# Fitting a minibinder to an acidic face of protoporphyrinogen oxidase

The site on this Bacillales protoporphyrinogen oxidase posed a mixed chemical problem. Its strands and loops carried many carboxylates, interspersed with aromatic and aliphatic side chains, so a binder had to complement negative charge while covering nonpolar surface. The starting design was a 93-residue, arginine-rich minibinder.

Target sequence: MEKHFPIETIERCQKETEAVIQEETGDFLSRSVSYLKENTEEFLYIESPAFEAIRIDALVLEIDDVFQTYTALFGLGLQKKLREPMKSFLDANLQGDGIQYSMLFSGEDGVWDVNVTLNGMAGFDETLTLEQAVQLVVRFVADLVDAAKDGN

Starting binder: DEDEDDEDDEEERRRRRRRRIRRPRPFVQYFIFIRRVPDRRIKRIYAERFLEALRSGRVKLPSGISRERAEEILEEFLRELEREEEEEEEEED

Structure prediction before any mutation:
Amino acid sequence: MEKHFPIETIERCQKETEAVIQEETGDFLSRSVSYLKENTEEFLYIESPAFEAIRIDALVLEIDDVFQTYTALFGLGLQKKLREPMKSFLDANLQGDGIQYSMLFSGEDGVWDVNVTLNGMAGFDETLTLEQAVQLVVRFVADLVDAAKDGN
Amino acid sequence: DEDEDDEDDEEERRRRRRRRIRRPRPFVQYFIFIRRVPDRRIKRIYAERFLEALRSGRVKLPSGISRERAEEILEEFLRELEREEEEEEEEED
């Protein structure tokens, strides 16, 4: 039996204004990731109780307007001193042309503002559902956290 | 087992973080990423997409910079890329 990923909040938001267009139920995530490519003016804002274990409180999924790639955005609760092991993990675990990431520490919020390309993650392809894409990001972030905290 | 006030403070911080989650398009980071692209033609394509996204309001600007100023900076960046491309073509042996 396939397990359902626990979802607390799903919001479709307009990129330009960041306004909520509509709140969706969990079955929205059964749609293909191509929803994002077909609706590039939107981003998805997602909250899940599963995110606490990986030190994020929410996840944004969208198409990056510059690189035209599937992108995950989140605030990651790791210490500033962990910059180098985080960078090493991302450099080693993202592959491909136009694959980009950024990680900027926000002193105001005490978290990393992370932007990472899904297309570069192992296991990504456009046949995934949005739920599968969320699960892929959760696993990737869990591995990132583990690598950063293992020291080096 | 700890003070209930501590739990309430953590929940409130979570709410603030949720409201403050940034849809991150740091204006400066796009310049950095684009400059690192090795292929000049692809670099120009990304720079033109960046300008289009900026003009349409899809790039969030830092505090204290107007869209007009941001467009001015990016247009100069595009002119710089054009000059670099022309110089490389002229230096072919």

Nothing was measured in a laboratory: both the structures and the effects of the changes were computed predictions. Each step altered the binder in the best design so far and was judged against that design.

## Step 1: Glu12→Gln

With Glu12→Gln, in the first helix, the binder scored above the starting design, and the change was kept. Neither side chain made a lasting contact with the target, although the binder's Ile34 newly packed against target Phe67. Removing a negative charge may have suited the acidic surface, but no direct contact explained the gain.

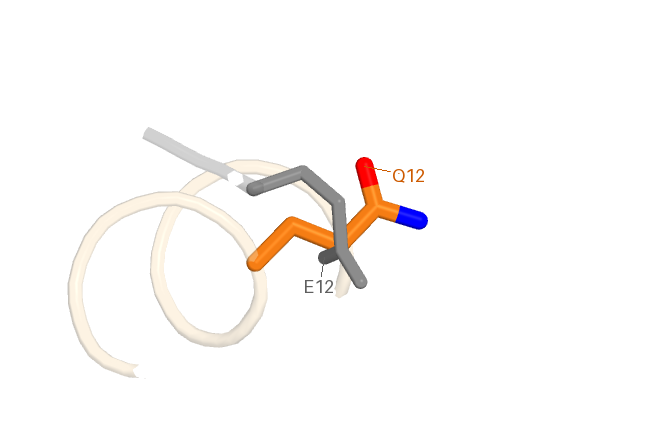
Glu12→Gln, with the old binder laid onto the new pose, the old side chain gray and the new one orange; target residues, blue in these close-ups, are too distant to appear. Throughout, dashed lines are the polar contacts of just the one model drawn; the text goes by what most predictions agree on, which may be fewer bonds.

## Step 2: Arg49→Ala

Arg49→Ala, in the third helix, was predicted to weaken binding and was dropped. Arginine had lain against target Val66 and Gln68, whereas alanine reached only Val66. The long side chain probably helped by covering more of this edge of the site.

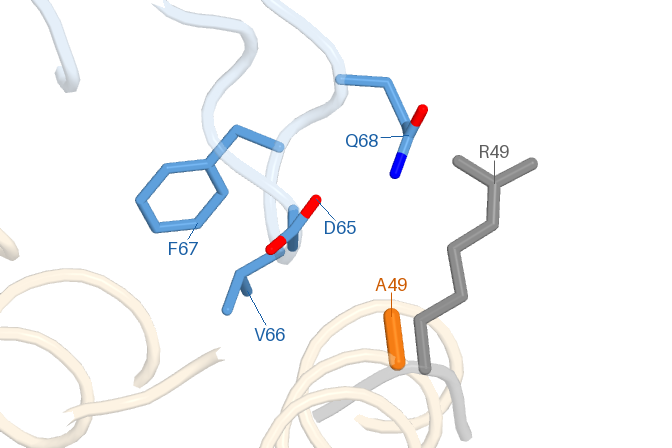
Arg49→Ala beside target Asp65, Val66, Phe67 and Gln68.

## Step 3: Arg19→Ile

The first-helix change Arg19→Ile scored below the best design so far. A salt bridge to target Asp109 gave way to a glancing touch. The binder also shifted, and its Tyr46 and Arg49 came off target Val66, so the cost may have come from that movement as much as from the lost charge pair.

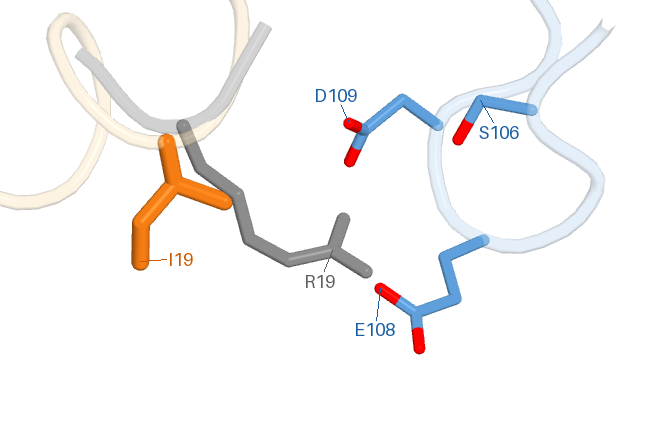
Arg19→Ile near target Ser106, Glu108 and Asp109.

## Step 4: Tyr30→Arg

Replacing a second-helix aromatic through Tyr30→Arg weakened predicted binding. Tyrosine had hydrogen-bonded to target Asp64 while packing against it, Val66 and Phe67. Arginine kept the two nonpolar neighbors and formed salt bridges with Asp64 and Asp65, but the pose moved and the binder's Arg22 and Arg25 lost theirs. A rigid ring tipped with a hydroxyl apparently fitted here better than another positive charge.

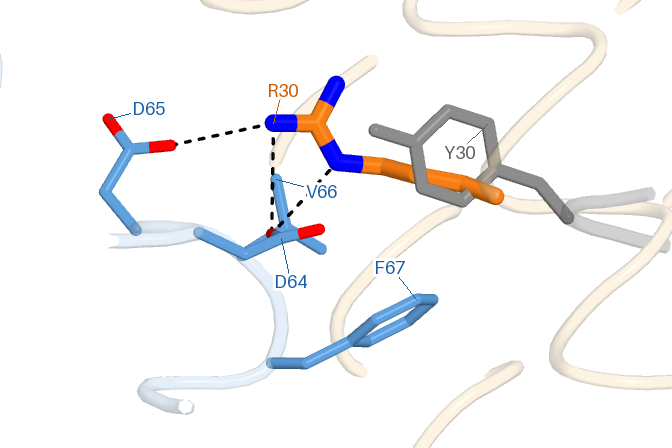
Tyr30→Arg against target Asp64, Asp65, Val66 and Phe67.

## Step 5: Arg19→Ile and Arg25→Lys

Together, Arg19→Ile and Arg25→Lys scored below the best design so far. The bridge from position 19 to target Asp109 was again lost. In the loop after the first helix, Arg25 had paired with target Glu62 and Asp64; lysine kept only the Asp64 bridge and rested on Asn115 in a shifted pose. Since Ile19 alone had already scored lower, the lysine could not be singled out.

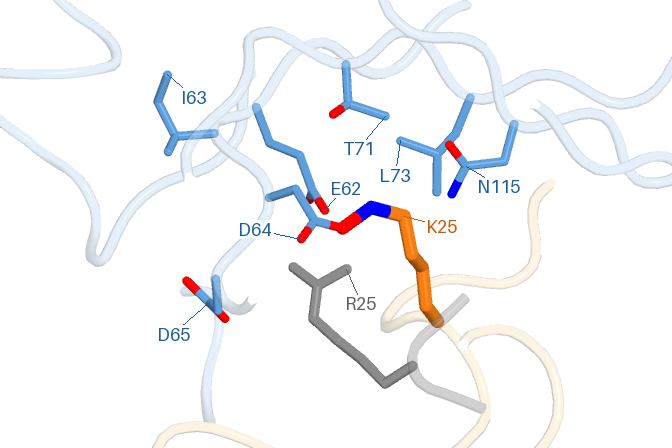
Arg25→Lys among target Glu62, Asp64, Asp65 and Asn115.

## Step 6: Arg19→Met and Phe33→Lys

Weaker binding was predicted for Arg19→Met with Phe33→Lys. Methionine had no stable partner in place of target Asp109. In the second helix, Phe33 had packed on target Phe67 and Gln100, while lysine lay along Phe67, Ile99, Tyr101 and Ser102 and hydrogen-bonded to Asn115. The binder moved, however, and its Arg23 left target Lys15. Broader contact at one position did not ensure a better interface.

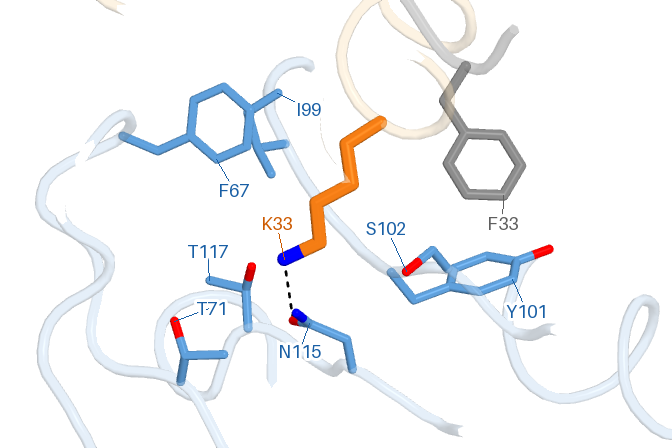
Phe33→Lys near target Phe67, Ile99, Tyr101, Ser102 and Asn115, with the old binder laid onto the new pose.

## Step 7: Pro24→Lys and Tyr46→Ile

The pair Pro24→Lys and Tyr46→Ile also scored below the best design so far. The loop proline had only grazed target Leu73 and Asn115, and lysine found no regular partner. In the third helix, isoleucine preserved tyrosine's packing on target Val66 and Phe67. The pose changed and the binder's residues 21 to 23 lost contacts, perhaps because proline had been holding the loop in shape.

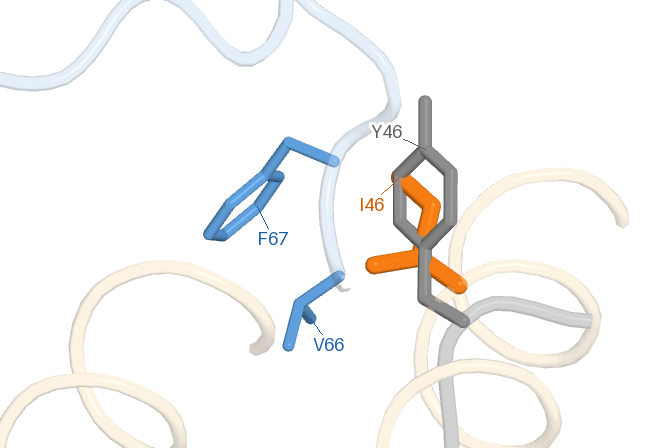
Tyr46→Ile beside target Val66 and Phe67.

## Step 8: Arg19→Ile and Ser56→Arg

Combining Arg19→Ile with Ser56→Arg was predicted to strengthen binding, and both were carried forward. Ile19 gave up the bridge to target Asp109, but the binder's Arg22 now packed against that aspartate. Arg56, in the third helix, only brushed target Glu16, as serine had. Because Ile19 alone had scored lower on the same design, Arg56 appeared to make the difference, possibly through longer-range attraction to the acidic surface.

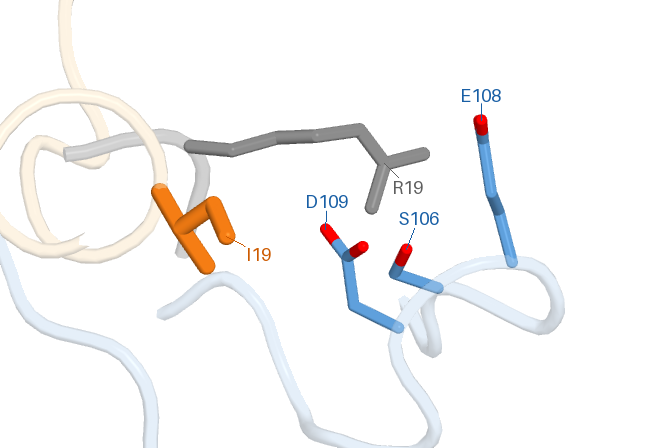
Arg19→Ile near target Ser106, Glu108 and Asp109.

## Step 9: Ile21→Ala and Lys60→Arg

The loop changes Ile21→Ala and Lys60→Arg left predicted binding about the same and were not adopted. Isoleucine had covered target Phe43 and Tyr45, whereas alanine reached only Tyr45. Arg60 turned lysine's faint contact with target Asp113 into a salt bridge. Gains and losses may have cancelled in the shifted pose.

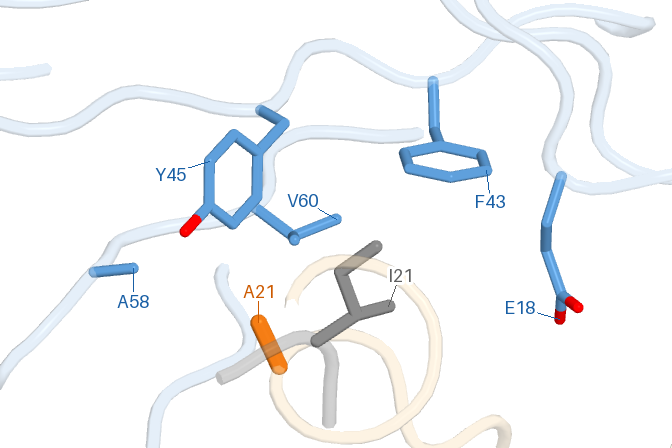
Ile21→Ala near target Phe43, Tyr45, Ala58 and Val60.

## Step 10: Tyr46→Lys and Arg49→Ala

With Tyr46→Lys and Arg49→Ala, the design scored far below the best so far. Lys46 kept target Phe67 but lost Val66. Ala49 hardly reached Val66, giving up arginine's hydrogen bond to that residue's backbone and its packing on Gln68. The binder shifted, plausibly because two neighboring holds on the same target loop had loosened at once.

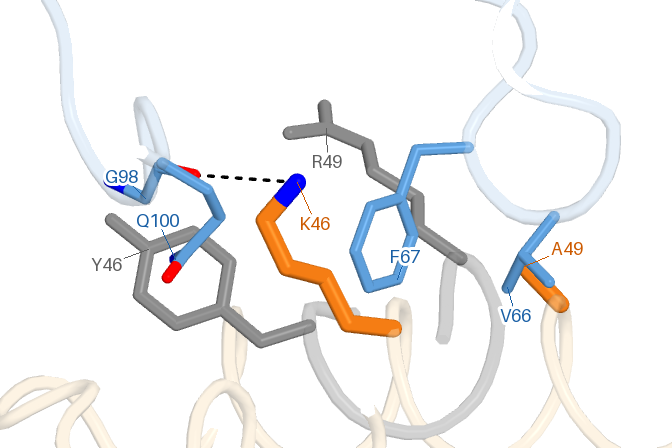
Tyr46→Lys and Arg49→Ala near target Val66 and Phe67, with the old binder laid onto the new pose.

## Step 11: Arg17→Lys, Arg22→Leu and Arg49→Ala

A large loss of binding was predicted for Arg17→Lys, Arg22→Leu and Arg49→Ala together. In the first helix, Arg17 had paired with target Glu11 and packed on Tyr45; lysine paired with Glu108 instead as the binder moved. Leu22, in the loop, lay on target Leu73 and Phe74 but could not replace the salt bridges to Asp109 and Asp113. Ala49 again retained only packing on target Val66. The blame could not be divided among the three.

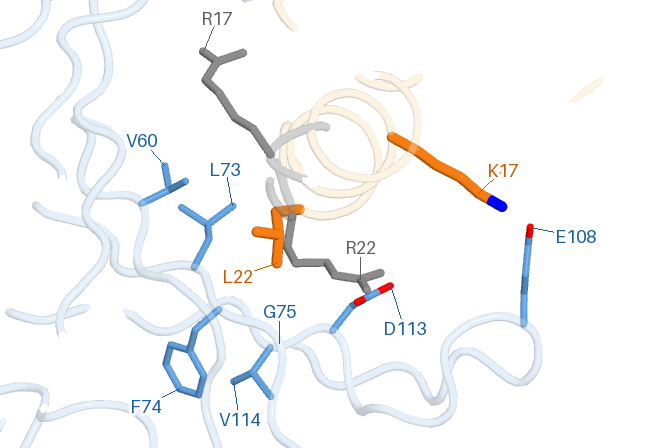
Arg22→Leu and Arg17→Lys, with target Leu73, Phe74, Glu108 and Asp113.

## Step 12: Phe33→Arg, Arg41→Glu and Tyr46→Ala

The set Phe33→Arg, Arg41→Glu and Tyr46→Ala scored above the best design so far and replaced it. Arg33 kept phenylalanine's packing on target Phe67 and Ile99, extended it to Tyr101, and hydrogen-bonded to Ser102 and the Ile99 backbone. Position 41, in the third helix, had no persistent contact before or after, and Ala46 still touched target Val66 and Phe67. Arginine's nonpolar stem and polar tip offered a plausible explanation, but no change was tested alone.

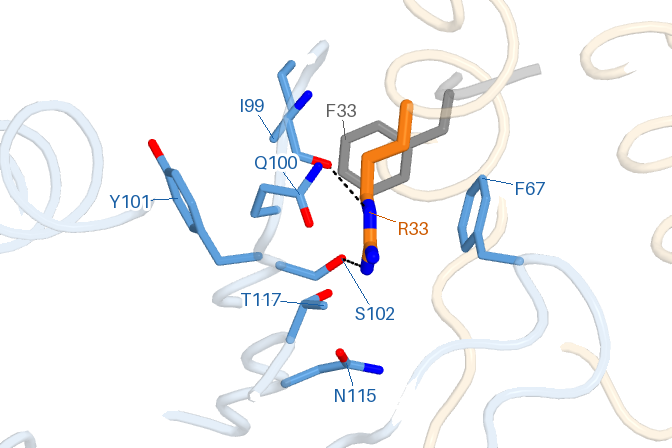
Phe33→Arg among target Phe67, Ile99, Tyr101 and Ser102.

## Step 13: Arg25→Lys and Glu71→Ile

Predicted binding strengthened with Arg25→Lys and Glu71→Ile, and both were retained. Position 25 traded a salt bridge with target Asp65 for packing on Val66, and the binder's Arg33 gained a hydrogen bond to target Asn115. Position 71, in the fourth helix, stayed clear of the interface. Removing its negative charge may have helped, but the contacts did not settle which change mattered.

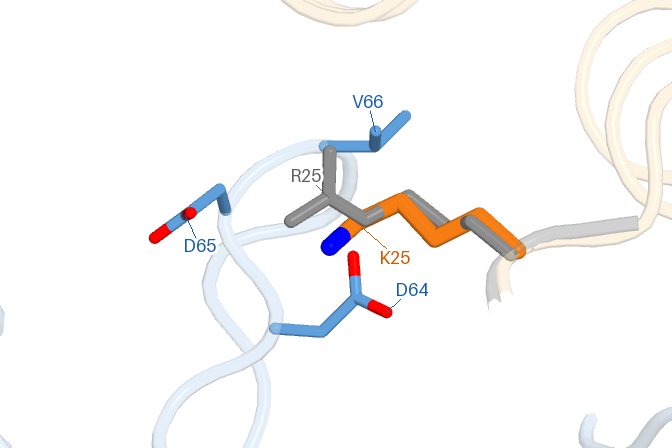
Arg25→Lys beside target Asp64, Asp65 and Val66.

## Step 14: Arg22→Glu and Tyr30→Met

The design carrying Arg22→Glu and Tyr30→Met scored below the best so far. Glu22 lost the salt bridges to target Asp109 and Asp113 and placed a like charge beside the latter. Met30 still packed on target Val66 and Phe67 but lacked tyrosine's hydrogen bonds to Asp64 and Asn115. Either loss could have contributed, and the pose shifted as well.

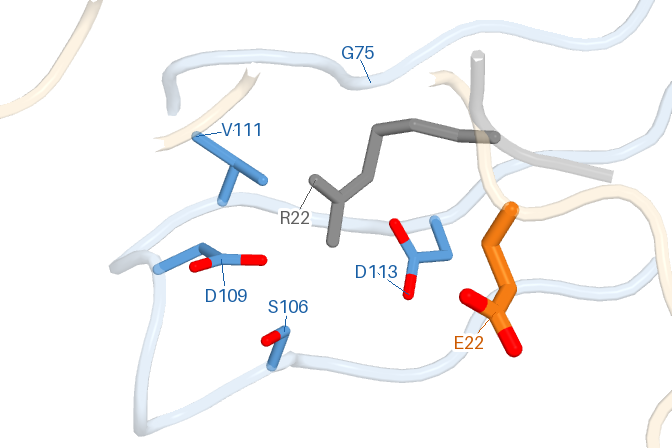
Arg22→Glu near target Asp109, Val111 and Asp113.

## Step 15: Arg17→Val and Arg33→Trp

Arg17→Val with Arg33→Trp was predicted to weaken binding. Valine lost arginine's hold on target Glu11 and Tyr45. Tryptophan spread across target Phe67, Gln100, Tyr101 and Ser102 but gave up the hydrogen bonds to Asn115 and the Ile99 backbone. The binder moved, and the larger ring apparently did not make up for the polar contacts lost at both positions.

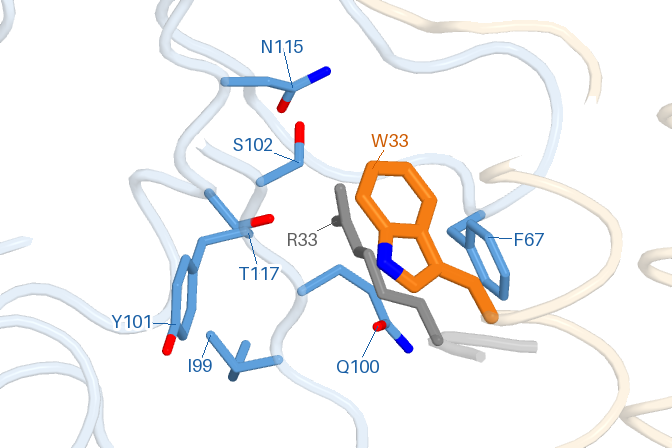
Arg33→Trp among target Phe67, Gln100, Tyr101 and Ser102.

## The final design

The best design overall came from step 13. It scored far above the start, with a confidently predicted interface, and carried Glu12→Gln, Arg19→Ile, Arg25→Lys, Phe33→Arg, Arg41→Glu, Tyr46→Ala, Ser56→Arg and Glu71→Ile.

Final binder: DEDEDDEDDEEQRRRRRRIRIRRPKPFVQYFIRIRRVPDREIKRIAAERFLEALRRGRVKLPSGISRERAIEILEEFLRELEREEEEEEEEED

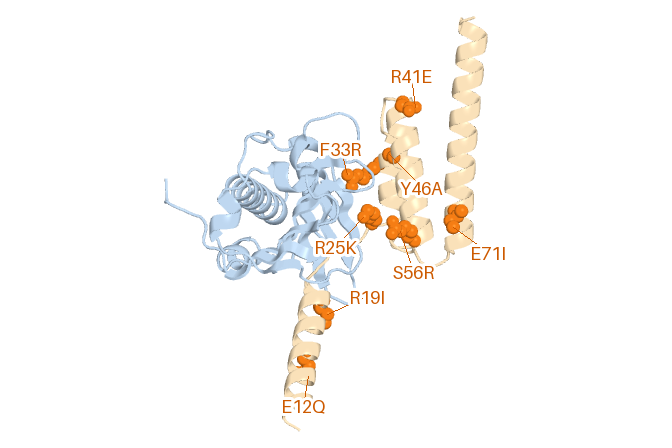
The final complex, with the target pale blue, the binder pale orange and side chains that differ from the start shown as orange spheres.

## What this target wants from a binder

The predictions favored close coverage of target Val66 and Phe67 by side chains that also reached polar neighbors. The clearest cases, each tested by a single change, were tyrosine at binder position 30, hydrogen-bonding to target Asp64, and a long arginine at 49, reaching Gln68. Arginine at 33 appeared to suit the mixed surface around target Ile99 and Asn115, while position 46 tolerated alanine.

Elsewhere, the favored design set Arg17, Arg22 and Arg23 against the target's carboxylates, with Ile21 on target Phe43 and Tyr45 and Pro24 in the loop. Its Arg56 ended up paired with target Glu16. Evidence for these positions came from combined changes or modelled contacts, so it was less direct.

The predictions argued against shortening Arg49, replacing Tyr30 or, more tentatively, putting a nonpolar or acidic residue at 22. Extra salt bridges did not guarantee improvement: positive charge seemed to help most when it left the surrounding packing and the binder's pose intact.